Editing a nanobody against a fibronectin type-III domain-containing protein

The target is a fibronectin type-III domain-containing protein from Actinomycetes, possibly just one domain of it: MTVVKSLDTPPAVGNFDDTVLVQISSASYTEGVPEVGVTFVAPTSGRVLITIGGGLRDNGANATRVFMAPQVFEDDSDGTVVLSPTVGQYGIGSAGEQSEFMYYSRTSLLSDLTPGRVYYARVMHQTSNTPGSPTADIACREITVSPA

The binder is a 126-residue nanobody that starts as: DVQLVESGGGLVQAGGSLRLSCAASGFTFSDYNMYWGRQAPGKGREWVSGISWDGSTKAYASSVKGRFTISRDNAKNTLYLQMNNLKPEDTALYYCVKVLRPRRGATSRDDKYYYWGQGTQVTVSS

In silico complex, binder last:
Amino acid sequence: MTVVKSLDTPPAVGNFDDTVLVQISSASYTEGVPEVGVTFVAPTSGRVLITIGGGLRDNGANATRVFMAPQVFEDDSDGTVVLSPTVGQYGIGSAGEQSEFMYYSRTSLLSDLTPGRVYYARVMHQTSNTPGSPTADIACREITVSPA
Amino acid sequence: DVQLVESGGGLVQAGGSLRLSCAASGFTFSDYNMYWGRQAPGKGREWVSGISWDGSTKAYASSVKGRFTISRDNAKNTLYLQMNNLKPEDTALYYCVKVLRPRRGATSRDDKYYYWGQGTQVTVSS
């Protein structure tokens, strides 16, 4: 019988924020307030699944798309970046002119982590434009990291 | 030494308004995300609203969204909370809260990542 140690398959970790970010106007990825992130230890496989989620909307008037994506660092947010947020990879995004919250999630595989090393993962967000009277909102931001 | 001094609390009738202020000193205010928290009698601490260091991102608990407005004046080192259409359930001690790391949020909701002021009392009568 093979005994599985915690570093082989560490428990999933997650974080969730129940506030609403409102009137978002940053066209560069930023971490939001509060930041939503988790610290995790890389399993012996060196691989994790990252799931992010949130409710995204524009309230219509500005045709603003809203994007979320993970960012991962060695150690903590002052460490070396091992995954940068991007629109198409690992992330989620709304359509423009989406007046109602639609809830999106995405799970992605992150490989080539150093087994046993501590990492920090957080959700980031940005918008497609920066109108003078912003209408974009994000609700219920969530991140989970699971061993793979 | 970090100091956060809240003011502007008081007794108000339901439907009324108050504006809270937080005078900050002992750190470079414009480098830090800031929050308002509150604690109602017999309850745990609750996050009310947050604002990024540059003001580009604002967050509200769903219970106050549309009624409360957070703002900051980085030239005056002051954080504000405008509270409109107040309800009895808004009665609480309101705290100004500083994230310990500059230009970044905390990695968890653990109190060790935050500095809380002494608070200002808001009482809403029916």
């Amino acid at each position: 019988m093979t005994v599985v140690k915690s570093l082989d398959t560490p428990p999933a970790v997650g974080n969730f924020d129940d506030t609403v970010l409102v009137q978002i106007s940053s066209a560069s990825y930023t971490e939001g307030v509060p930041e939503v992130g988790v610290t995790f230890v890389a399993p012996t496989s060196g691989r994790v699944l990252i799931t992010i989620g949130g409710g995204l909307r524009d309230n219509g008037a500005n045709a603003t798309r809203v994007f979320m994506a993970p960012q991962v660092f060695e150690d903590d947010s002052d460490g070396t970046v091992v995954l940068s947020p991007t629109v198409g990879q690992y992330g989620i995004g709304s359509a423009g002119e989406q007046s109602e919250f639609m809830y999106y999630s995405r799970t992605s595989l992150l490989s080539d982590l150093t087994p046993g090393r501590v990492y920090y993962a957080r959700v980031m967000h940005q918008t497609s434009n920066t109108p003078g009277s912003p209408t974009a909102d994000i609700a219920c931001r969530e991140i989970t990291v699971s061993p793979a | 030494d970090v100091q956060l001094v809240e003011s502007g609390g008081g007794l108000v009738q339901a439907g009324g308004s108050l504006r809270l202020s937080c005078a900050a000193s002992g750190f470079t205010f414009s480098d830090y995300n800031m929050y308002w928290g509150r604690q109602a009698p017999g309850k745990g601490r609750e996050w009310v609203s947050g604002i990024s260091w540059d003001g580009s991102t604002k967050a509200y608990a769903s219970s106050v969204k549309g009624r409360f407005t957070i703002s900051r004046d980085n030239a005056k080192n002051t954080l504000y909370l405008q509270m409109n259409n107040l309800k009895p359930e808004d009665t609480a001690l309101y705290y100004c809260v500083k994230v310990l790391r500059p230009r970044r949020g905390a990695t968890s909701r653990d109190d060790k990542y935050y500095y809380w002021g002494q608070g200002t009392q808001v009482t809403v009568s029916s």

Residues are numbered sequentially along each chain, not by an antibody scheme. All structures and outcomes here come from computation, with nothing measured.

The site combines strands and loops. The binder's CDR1 and CDR2 loops cover a nonpolar patch of target Leu21, Val33 and Pro34, while its Lys58 and Tyr60 pair backbones with target Val22 and Val20. Arginines in CDR3 reach target Asp17 and Asp78.

1. G105N with R109I is predicted to destabilize the complex, so the start remains the working design. In CDR3, Gly105's backbone hydrogen-bonds to target Glu35, and Arg109 binds target Asp17 and the Phe16 backbone. The mutant has no reliable placement. Isoleucine cannot form arginine's salt bridge, a plausible cost, though either edit could be responsible.

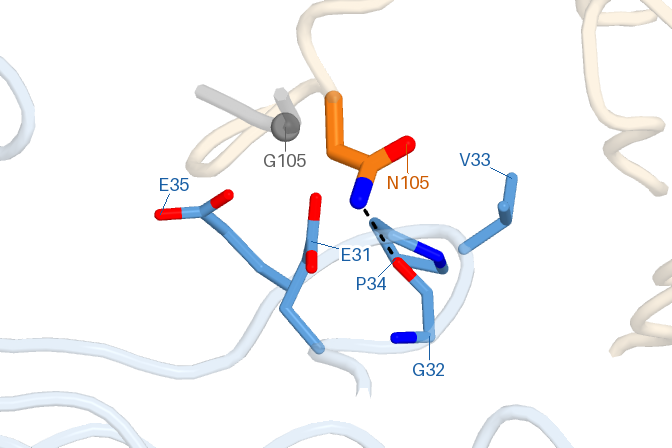
G105N near target Glu31 to Glu35, with the old side chain gray, the new one orange and target residues blue. Here and below, any dashes link polar atoms that lie close in one sampled model; the description keeps to bonds found in a majority of the models.

2. With S52D and R101E, the modelled interface deteriorates and the binding geometry becomes uncertain. Binder Ser52 only grazes target Val33, but Arg101 hydrogen-bonds to target Ser77 and pairs with Asp78. Reversing that charge probably turns attraction into repulsion, although S52D may contribute.

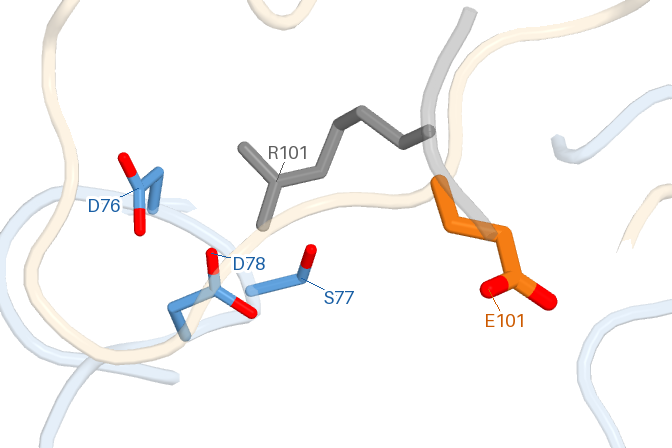
R101E overlaid on the earlier pose, beside target Asp76, Ser77 and Asp78.

3. G50Y alone is predicted to destabilize the complex. This CDR2 glycine lies just within reach of target Val33. The mutant cannot be placed with confidence, perhaps because there is no room for an aromatic ring.

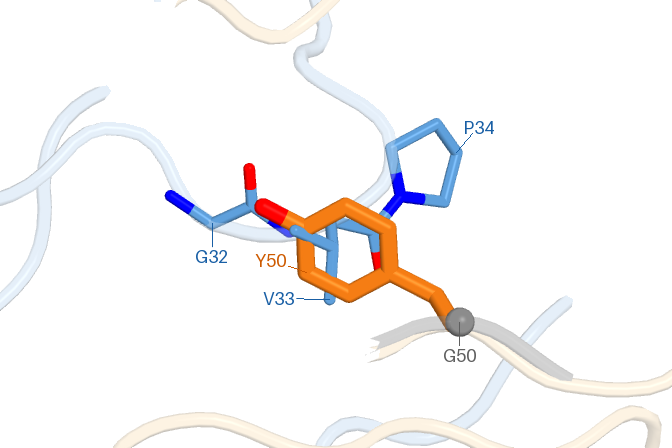
G50Y overlaid on the earlier pose, near target Gly32, Val33 and Pro34.

4. G105D improves the modelled interface and enters the working design. Glycine's backbone hydrogen bond to target Glu35 gives way to aspartate packing against Pro34 and Glu35. The added surface contact may outweigh the cost of bringing two acids together.

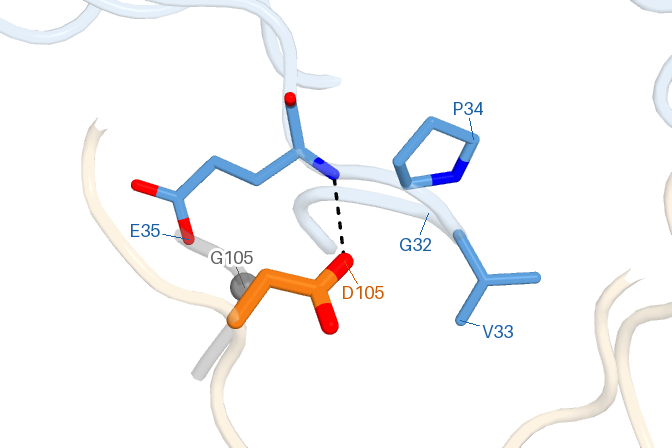
G105D beside target Pro34 and Glu35.

5. Y35G, K58R, R101K and D105E together are predicted to destabilize the complex greatly, leaving no dependable pose. Three edits keep their charge but reshape binder residues that meet target Val22, Asp78 and Glu35. Y35G removes the CDR1 ring covering target Val33 and Pro34, which makes it a natural suspect, though its effect is not isolated.

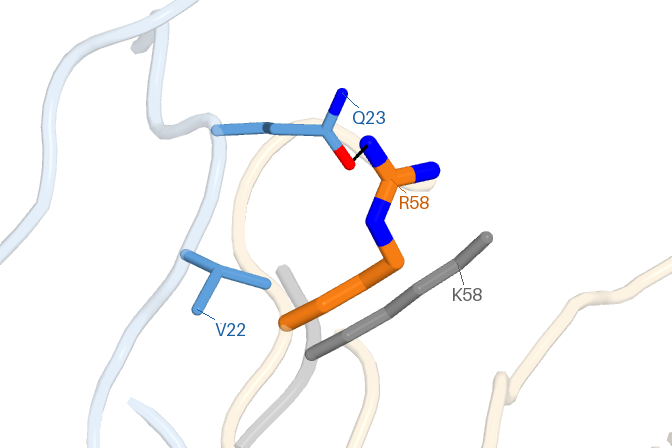
K58R beside target Val22 and Gln23.

6. Under Y35K and S56R, the modelled interface deteriorates sharply. Binder Ser56 has no lasting contact to lose, whereas Tyr35 rests on target Val33 and Pro34. A charged lysine probably suits that nonpolar surface poorly, but the mutant's own contacts are unresolved.

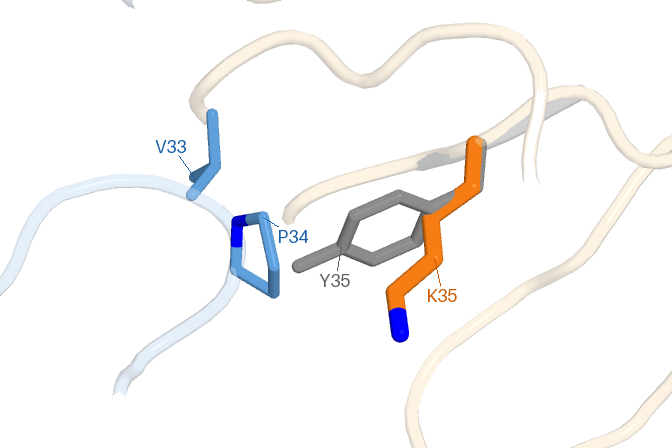
Y35K overlaid on the earlier pose, next to target Val33 and Pro34.

7. I51M plus A59W is predicted to destabilize the complex severely. In CDR2, Ile51 skims target Val33 and Ala59 sits against target Leu21. No convincing arrangement emerges for the mutant. Position 59 lies between the binder's two backbone-pairing residues, so tryptophan might pry the chains apart.

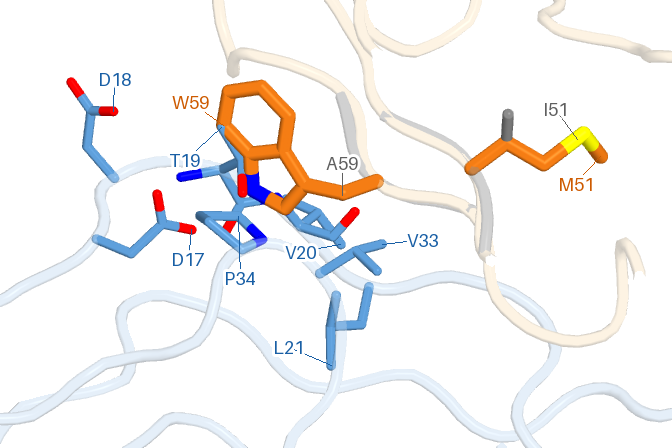
A59W and I51M overlaid on the earlier pose, near target Val20, Leu21 and Val33.

8. The modelled interface deteriorates badly with K58T, D105W, T107F and R109T. Beforehand, these binder positions contact target Val22, Glu35, Tyr120 and Asp17, respectively; afterwards, the pose is uncertain. Two new rings may crowd CDR3 just as it loses a salt bridge, but the effects cannot be separated.

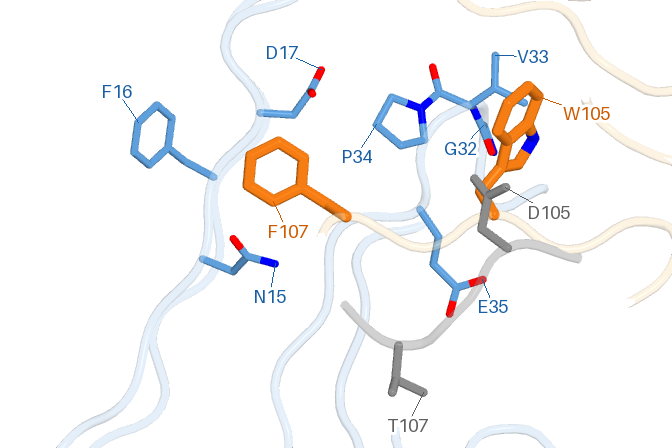
T107F and D105W overlaid on the earlier pose, near target Asn15, Asp17, Pro34 and Glu35.

9. A59G and A106N are predicted to stabilize the complex, and both join the working design. Binder Gly59 trades packing on target Leu21 for glancing contacts. Binder Asn106 pairs backbones with target Glu35, which alanine only brushed. Its neighbour Thr107 gains hydrogen bonds to target Asn15 and the Gly37 backbone, while some packing on Val33 and Pro34 disappears. A better-seated CDR3 may explain the gain, with neither edit earning sole credit.

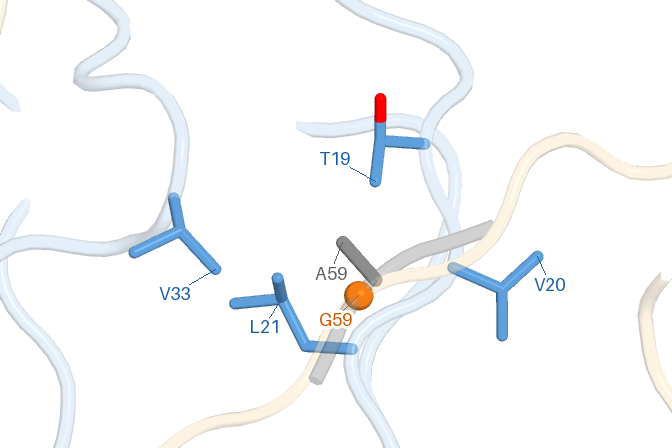
A59G beside target Thr19, Val20, Leu21 and Val33.

10. R101W with N106T makes the modelled interface deteriorate steeply, and no trustworthy pose remains. Tryptophan cannot reproduce binder Arg101's salt bridge to target Asp78. Branched threonine might also disturb the backbone pairing with target Glu35.

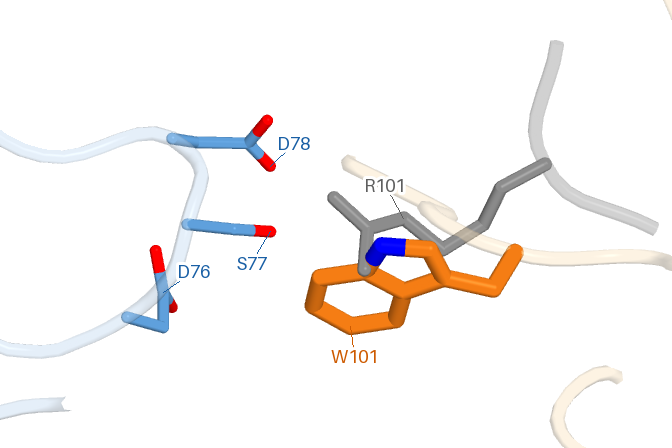
R101W overlaid on the earlier pose, beside target Asp76, Ser77 and Asp78.

11. T107V is predicted to destabilize the complex. Valine packs against target Gly37, Val38 and Tyr120, and its backbone bonds to Asn15, but threonine's side-chain hydrogen bonds to Asn15 and Gly37 are gone. New bonds from binder Asp105 to target Glu35 do not compensate. Since valine and threonine are similar in shape, the hydroxyl probably matters.

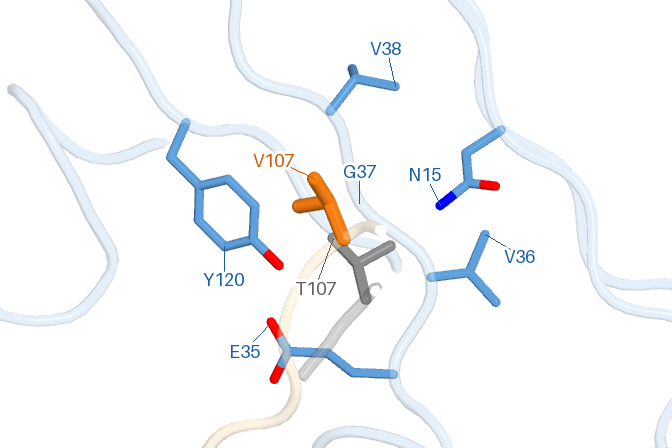
T107V among target Asn15, Gly37, Val38 and Tyr120.

12. With S52E and K58Y, the modelled interface deteriorates greatly. Binder Tyr58 keeps the backbone bond to target Val22 and adds packing on Gln23. Binder Glu52 reaches further than serine, contacting target Thr30, Gly32 and Val33, but approaches negatively charged Glu31. Meanwhile, binder Arg101 and Thr107 lose hydrogen bonds. Repulsion and a loosened CDR3 may outweigh the extra packing.

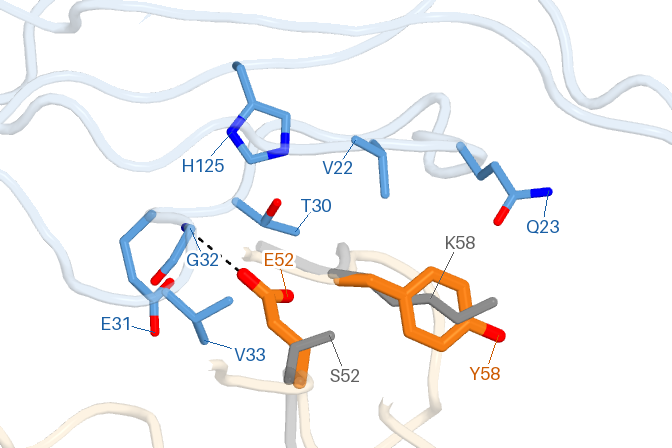
K58Y and S52E near target Val22, Gln23 and Thr30 to Val33.

13. Y35A and K58F are predicted to destabilize the complex strongly, with no clear binding geometry. Binder Lys58 holds target Val22 through its backbone, which phenylalanine could in principle also do. Losing the Tyr35 ring from target Val33 seems the likelier cause, though this is unproven.

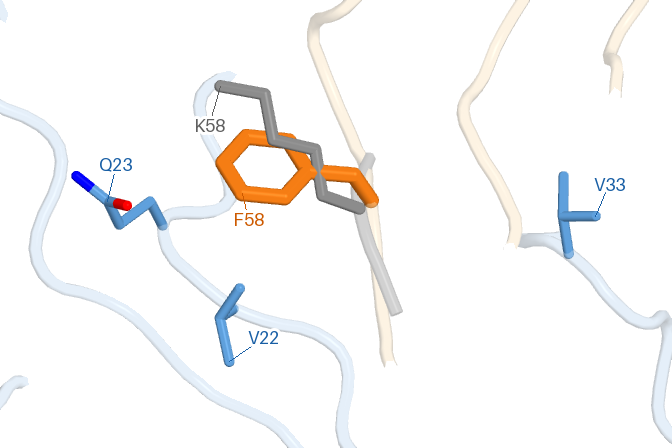
K58F near target Val22, Gln23 and Val33.

14. T107Y makes the modelled interface deteriorate. Tyrosine lies against target Gly37 and Tyr120 and hydrogen-bonds to Thr39. Like valine, however, it loses the Gly37 bond and holds Asn15 only through its backbone. Binder Arg109 gains a bond to target Thr19, while Arg101 loses one to Ser77. Apparently a hydroxyl here needs threonine's short reach.

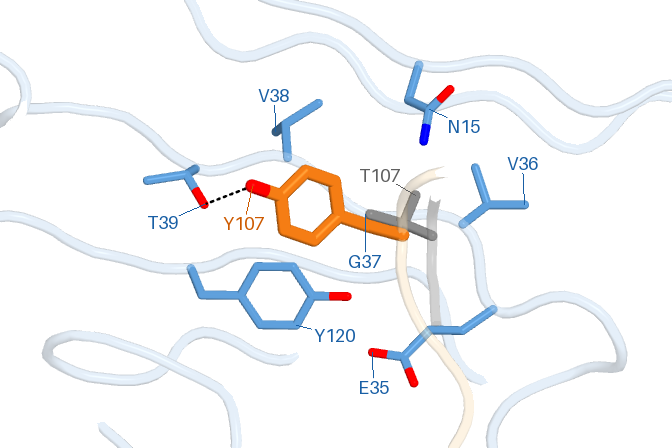
T107Y among target Asn15, Gly37, Thr39 and Tyr120.

15. Y35F, W53R, R103L and D105G are predicted to stabilize the complex, and all are kept. The pose shifts, with binder Phe35 covering target Val33 and Pro34. Arg53 forms a salt bridge to target Glu31, where tryptophan had no steady partner. Leu103 replaces an arginine that grazed Glu31, packing against target Glu35 and Tyr120 and pairing backbones with Ser77. Gly105 swaps aspartate's by now faint contacts for a backbone bond to target Thr39. Together, these gains appear to outweigh the lost salt bridges from binder Arg101 and Arg104 to target Asp78.

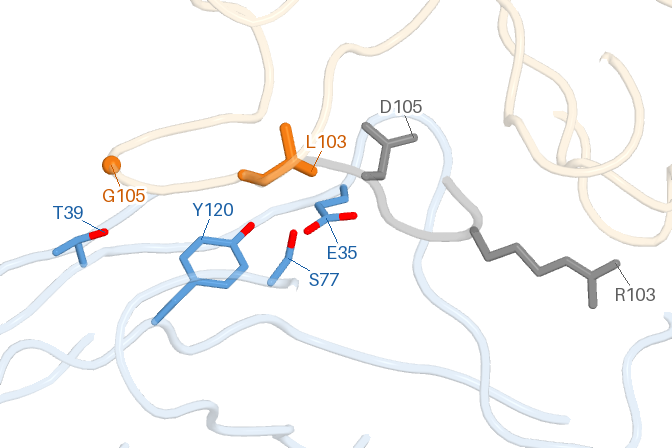
D105G and R103L near target Glu35, Thr39, Ser77 and Tyr120, with the earlier binder overlaid on the mutant's pose.

This last mutant is the best overall, with a confidently modelled interface far better than the start's. It carries Y35F, W53R, A59G, R103L and A106N, with position 105 back to glycine: DVQLVESGGGLVQAGGSLRLSCAASGFTFSDYNMFWGRQAPGKGREWVSGISRDGSTKGYASSVKGRFTISRDNAKNTLYLQMNNLKPEDTALYYCVKVLRPLRGNTSRDDKYYYWGQGTQVTVSS

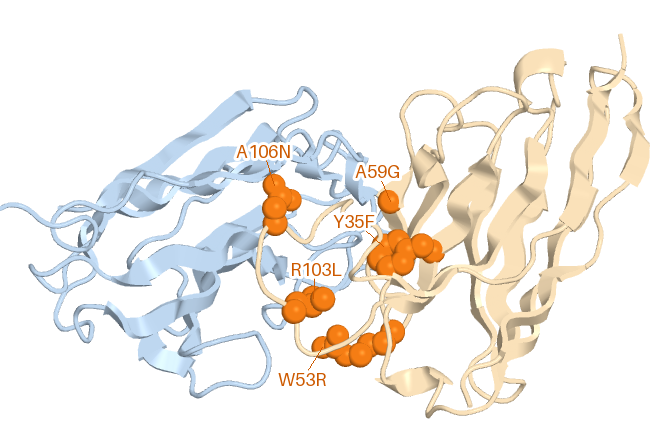
The final complex, with the target pale blue, the binder pale orange and side chains that differ from the start as orange spheres.

The predictions favor a binder with an aromatic ring at 35 over target Val33 and Pro34, and backbone pairing from 58 and 60 to target Val22 and Val20. Nearby positions 50 and 59 seem best kept small. At 107, threonine is preferred to valine or tyrosine, although its partner in the final pose becomes target Tyr120.

Around that core, the favored design sets Arg53 against target Glu31, Arg104 against Asp76, and Arg109 against Asp17 and Asp18. Its Leu103 rests on target Tyr120, and its Asn106 now bonds to target Asn15. Mostly on the evidence of combined edits, the predictions argue against removing the ring at 35, adding bulk at 50 or 59, dropping the arginine at 109, or placing acids at 52 and 101, near the target's own.